Designing a nanobody for a Xanthomonadaceae DUF6869 domain-containing protein

How can a binder cover an oily surface without stranding the charges beside it? This site on a DUF6869 domain-containing protein from Xanthomonadaceae mixes nonpolar helical faces with acidic side chains, which are costly to remove from water unless they find new partners. Every structure and outcome here is computed, and none is measured.

Target: MEDSIDIETWANAFIELHSIEQEIDTDHPLWWAVERTFHGLRRDDAEDLWDFVLFVLGRRPNENVLSCLAAGPLEDLIAYDGKYFIDRIELLVLHDPAFKHLLGGVWQNQTPSDIWSRVEQCRGAAW

Starting nanobody: AVQLQASGGGFVQPGGSLRLSCAASGFTLIYFNIGWFRQAPGKEREFVSSIKIMLGGTNYADSVKGRFTISRDNSKNTVYLQMNSLRAEDTATYYCAKSYRPFFRGPYSYWGQGTQVTVSS

Numbering is sequential along each chain rather than by an antibody scheme. Residues belong to the binder unless marked as the target's, and CDR1 to CDR3 are its binding loops. Each mutant is made from, and compared with, the parent, the best design so far.

Problem. Y100 in CDR3 touches target Q22 and E23 and shares a backbone hydrogen bond with target I24. If we swap in Y100->L, does the predicted hold change?

Solution. Not really, so the parent stays. Leucine loses target Q22 but keeps the other contacts, suggesting that the backbone bond needs no aromatic ring.

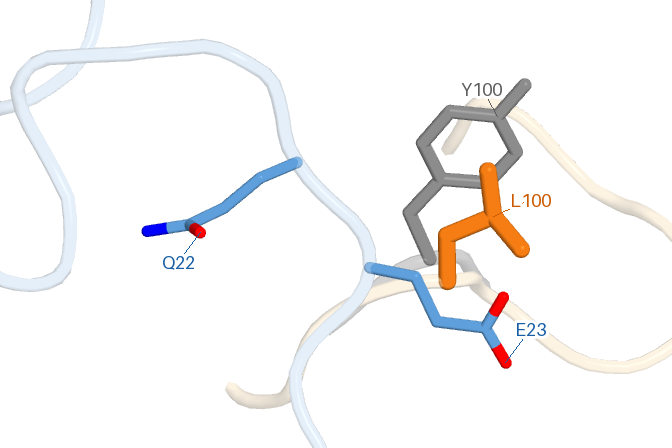
Y100->L beside target Q22 and E23, with the old side chain gray, the new one orange and target residues blue. Only one of the repeated predictions is pictured each time, with dashes for its possible hydrogen bonds; a bond that most other predictions lack is treated as absent in the text.

Problem. N59 in CDR2 rests against target W107 and hydrogen-bonds to target N109. Does N59->S reduce the modelled hold?

Solution. No, it is about the same, and N59 stays. Serine, also small and polar, makes both contacts.

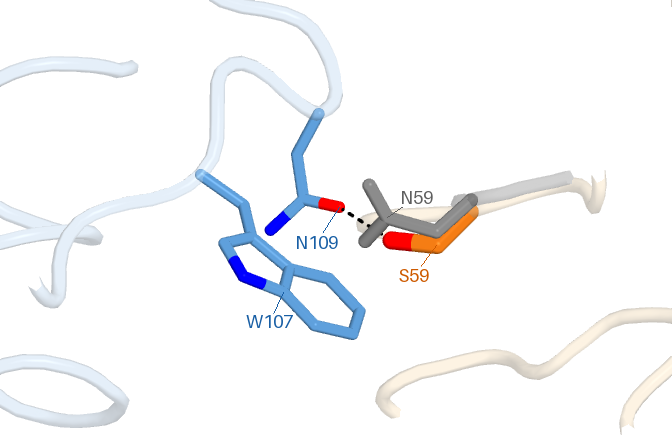
N59->S beside target W107 and N109.

Problem. S109 in CDR3 hydrogen-bonds to target E23. How does S109->G change predicted affinity?

Solution. It probably leaves it unchanged, and S109 stays. Glycine loses the bond and K98 loses its salt bridge to target E23, but Y110 gains a hydrogen bond there, perhaps compensating.

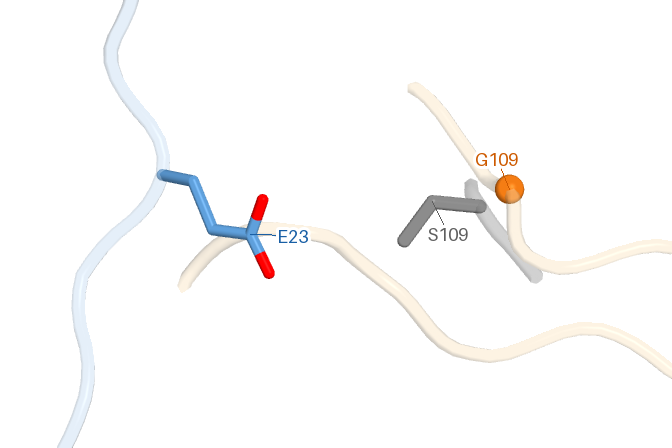
S109->G beside target E23.

Problem. K52 in CDR2 forms salt bridges with target E75 and D76 and hydrogen-bonds to the target A71 backbone. F103 in CDR3 nestles among target F14, V34, T37, F38, C68, G72 and P73. Say whether K52->N with F103->H binds better or worse than the parent.

Solution. Far worse, by prediction, and both edits are dropped. No reliable bound structure emerges. Removing a paired charge and putting a polar ring in an oily pocket could each be responsible.

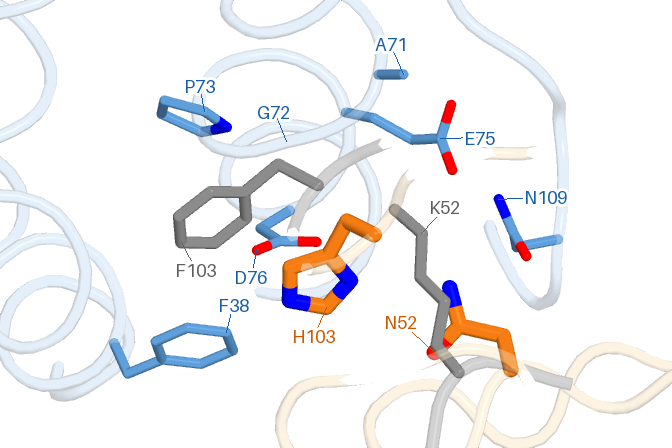
K52->N and F103->H among target F38, A71, G72, P73, E75 and D76.

Problem. I53 in CDR2 has no lasting contact with the target. If we swap in I53->A, does the binder hold on any differently?

Solution. Yes, it is predicted to hold on better, and this mutant becomes the parent. Alanine meets target F38, possibly because a smaller side chain lets the loop settle closer.

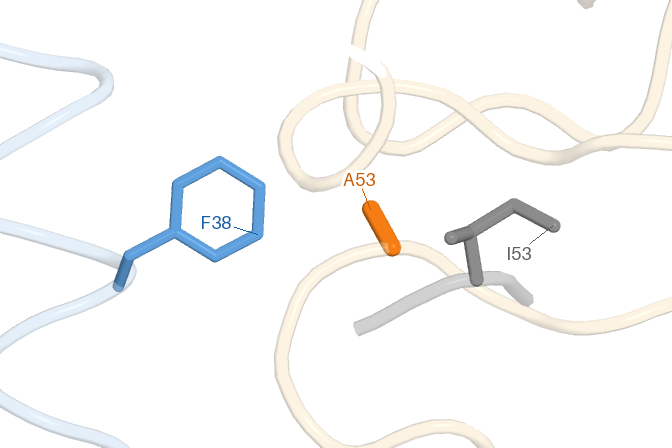
I53->A beside target F38.

Problem. Y100 touches target E23 and bonds to the target I24 backbone, while F103 fills its helical pocket. Does Y100->L with F103->P reduce the hold?

Solution. Yes, the modelled hold is reduced, and the parent stays. Leucine keeps its position's contacts and adds target E21 and Q22, but proline reaches only target A71 and G72. Since Y100->L alone is neutral in the starting design, the emptied pocket is the likelier cause.

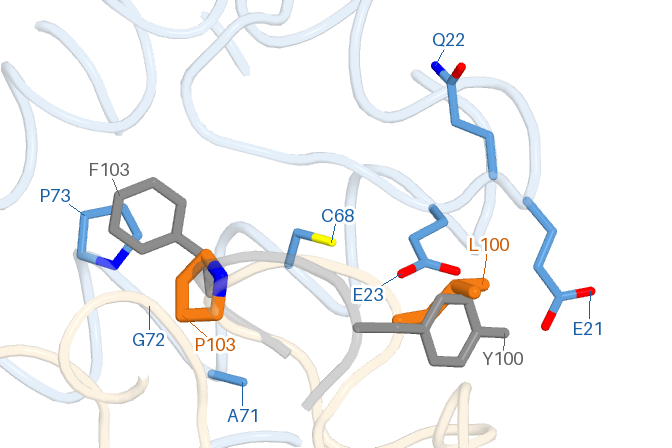
Y100->L and F103->P among target E21, Q22, E23, A71 and G72.

Problem. F32 in CDR1 lies against target D25. R101 in CDR3 touches target I24 and hydrogen-bonds to the target I20 backbone. How does F32->Y with R101->S change affinity?

Solution. The pair raises predicted affinity, and both edits enter the parent. Tyrosine hydrogen-bonds to the target I24 backbone, and serine retains only the contact with that isoleucine. Elsewhere, M54 reaches target L41. The added tyrosine hydroxyl may help, but neither edit can be credited alone.

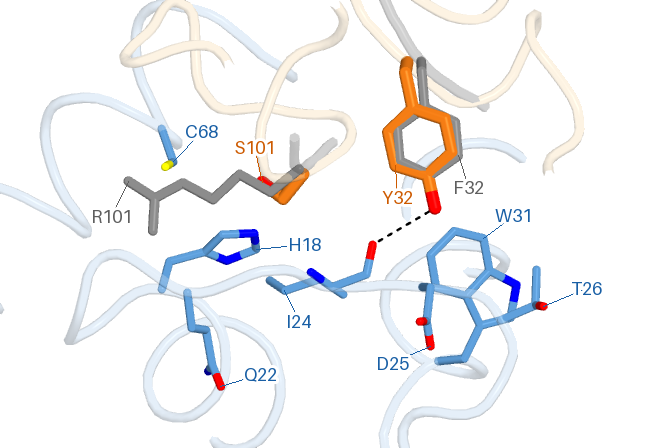
F32->Y and R101->S among target H18, Q22, I24 and D25.

Problem. R105 in CDR3 lies against target A71 and W107, forms a salt bridge with target E75 and hydrogen-bonds to the target G105 backbone. Say whether R105->V binds better or worse than the parent.

Solution. Far worse in the model, so R105 stays. Valine touches only target A71, apparently lacking the reach and charge for the rest.

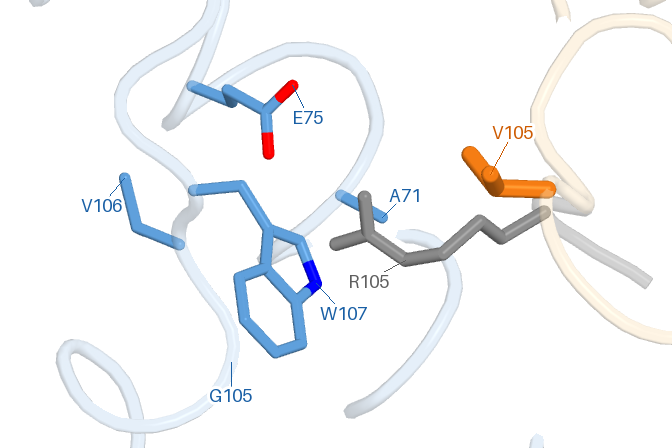
R105->V beside target A71, E75, G105 and W107.

Problem. G56 in CDR2 only grazes target Y80. If we swap in G56->K, does the hold change?

Solution. Yes, the predicted hold is far weaker, and G56 stays. Lysine hydrogen-bonds to the target F38 backbone and, through its own backbone, to target Y80 and Q110. However, M54 and L55 leave target L41, and L55 loses its bond to target Y80. The added side chain probably displaces the loop.

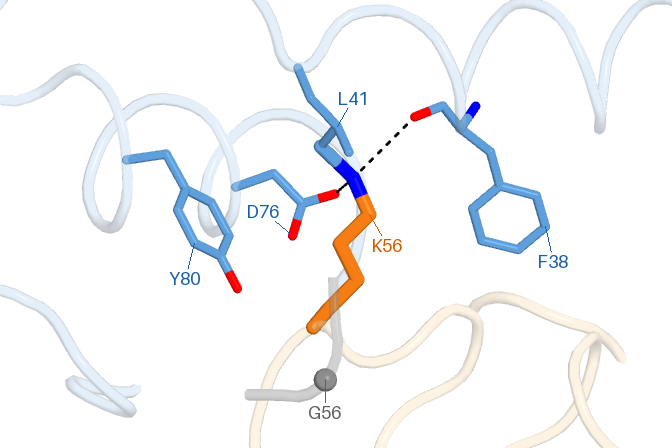
G56->K beside target F38, L41, D76 and Y80.

Problem. Y32 bonds to the target I24 backbone, and R105 engages target A71, E75, G105 and W107. Does Y32->L with R105->I reduce the hold?

Solution. Yes, the computed hold is greatly reduced, and both edits are dropped. The binder cannot be placed with confidence. Neither new side chain can hydrogen-bond, and R105->V suggests that losing arginine could be enough.

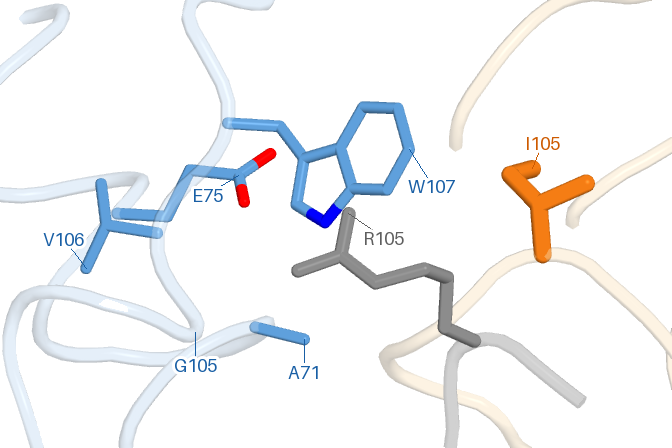
R105->I beside target A71, E75, G105 and W107.

Problem. P107 in CDR3 touches target E21. How does P107->Y change predicted affinity?

Solution. It probably leaves it unchanged, and P107 stays. Tyrosine touches the same glutamate, and its larger ring seems to find nothing more.

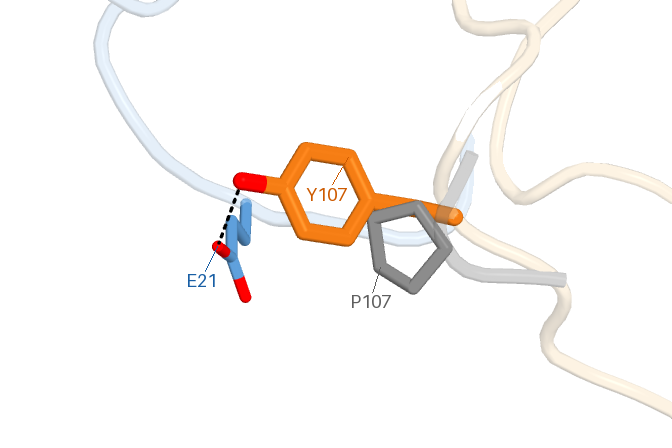
P107->Y beside target E21.

Problem. S101 rests against target I24. Say whether S101->W binds better or worse than the parent.

Solution. Predicted binding is far worse, so S101 stays, and there is no trustworthy structure to inspect. Since flexible arginine and small serine both fit here, rigid bulk may be the obstacle.

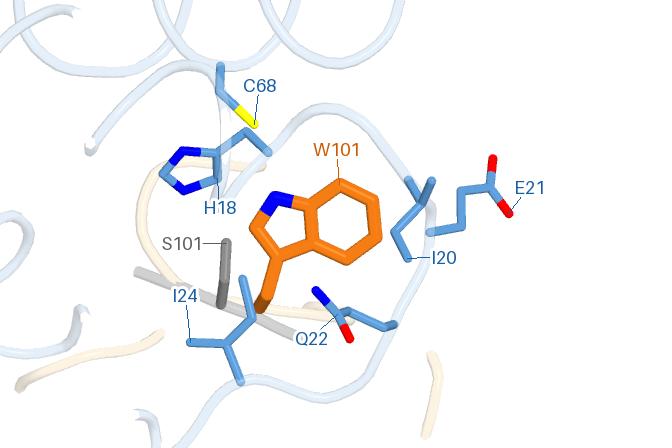
S101->W among target H18, I20, Q22, I24 and C68.

Problem. G56 sits at the edge of target Y80. If we swap in G56->E, does the binder hold on any differently?

Solution. Yes, it is expected to lose some hold, and G56 stays. Glutamate's backbone bonds to target Y80, but Y31 and A53 leave target F38, and M54 leaves target L41. Both charges fare poorly, which suggests a need for glycine's size or backbone freedom.

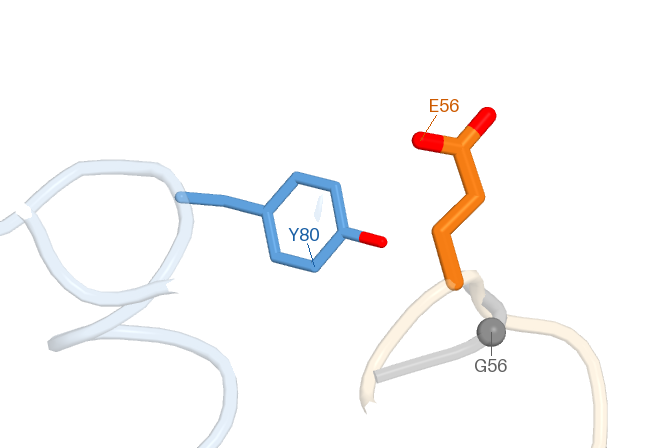
G56->E beside target Y80.

Problem. In the current parent, Y100 touches target Q22 and E23 and pairs with the target I24 backbone. Does Y100->L reduce the hold?

Solution. No, the predicted hold becomes firmer, and this mutant becomes the parent. Leucine makes the same contacts, while Y110 replaces S109 in hydrogen-bonding to target E23. These contacts do not explain the gain. The edit is neutral in the starting design, so its value appears to depend on the edits adopted since.

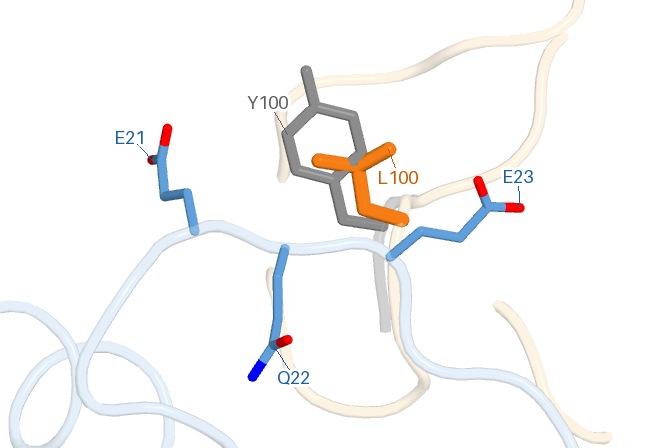
Y100->L beside target E21, Q22 and E23.

Problem. L100 contacts target Q22 and E23 and the target I24 backbone. How does L100->W change predicted affinity?

Solution. Probably very little, and L100 stays. Tryptophan keeps these contacts and adds target E21, while F104 loses target H18 and E21, so gains and losses may cancel.

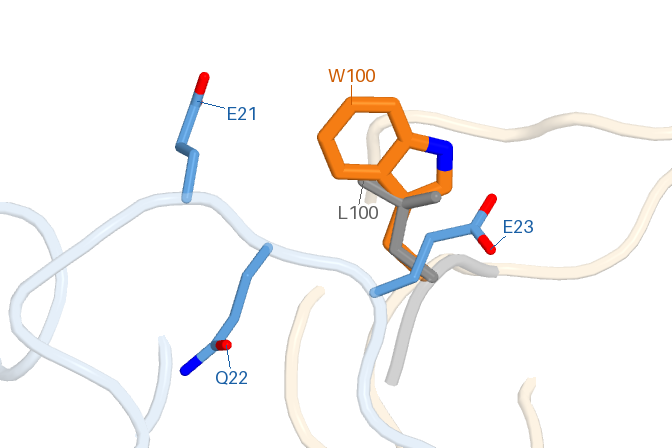
L100->W beside target E21, Q22 and E23.

Problem. Y31 in CDR1 lies across target T26, W31 and F38. Say whether Y31->I binds better or worse than the parent.

Solution. Worse, by prediction, so Y31 stays. Isoleucine reaches only target W31, presumably because it cannot span the patch as a flat ring does.

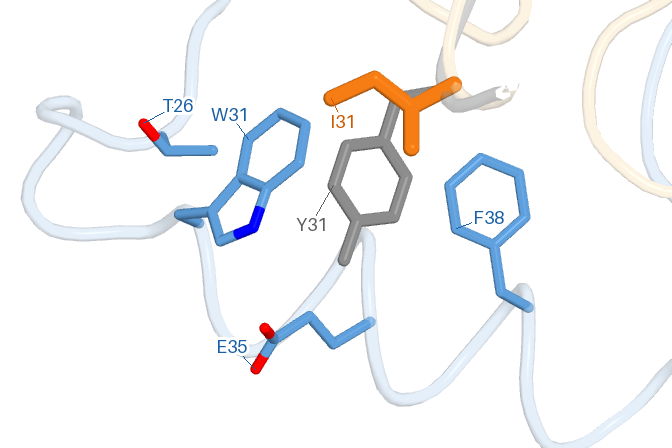
Y31->I beside target T26, W31, E35 and F38.

Problem. R105 pairs with target E75 and contacts target A71, G105 and W107. If we swap in R105->F, does the hold change?

Solution. Yes, the modelled hold falls sharply, and R105 stays. Phenylalanine, like valine, keeps only target A71. Bulk seems no substitute for arginine's charge and hydrogen bonding.

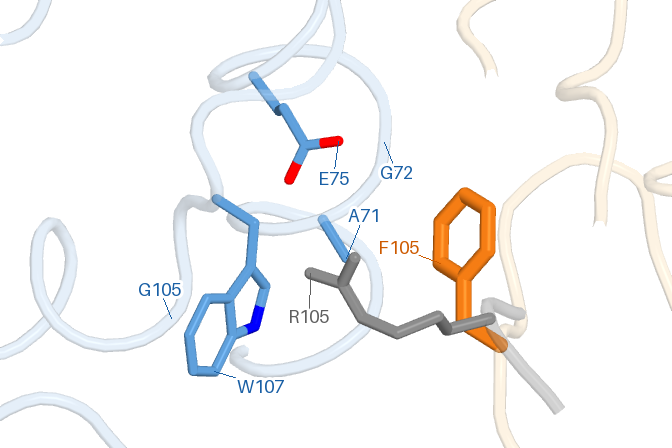
R105->F beside target A71, E75, G105 and W107.

The best design overall carries F32->Y, I53->A, Y100->L and R101->S. It is predicted to bind far better than the start, with moderate confidence in its modelled interface.

Final nanobody: AVQLQASGGGFVQPGGSLRLSCAASGFTLIYYNIGWFRQAPGKEREFVSSIKAMLGGTNYADSVKGRFTISRDNSKNTVYLQMNSLRAEDTATYYCAKSLSPFFRGPYSYWGQGTQVTVSS

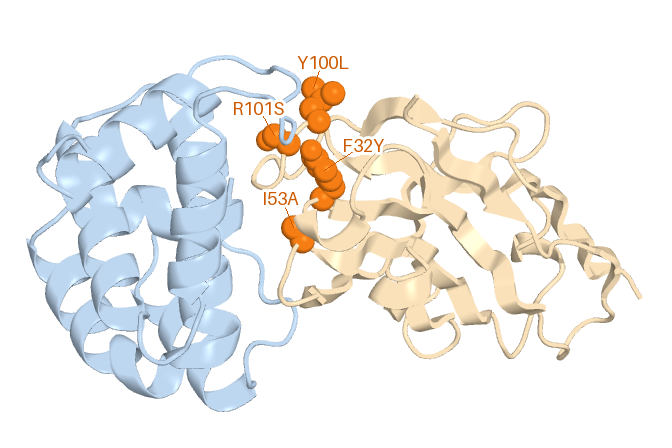
The whole final complex, with the target pale blue, the binder pale orange and side chains that differ from the start as orange spheres.

For this target, the predictions favor a nonpolar center flanked by paired charges. F103 fills the helical pocket, while aromatic Y31, small A53, M54 and P102 surround target F38. R105 and K52 answer target E75, and K52 also meets target D76. The evidence for K52 and F103 comes from contacts and double edits, whereas R105 is tested alone.

Along the target's acidic loop, the predictions favor hydrogen bonds to the target I24 backbone from Y32 and the backbone of position 100, where leucine or tryptophan serves alongside small S101. Positions 59, 107 and 109 tolerate the edits tried. The predictions argue against nonpolar replacements at 105, histidine or proline at 103, isoleucine at 31, tryptophan at 101, and either charge in place of G56.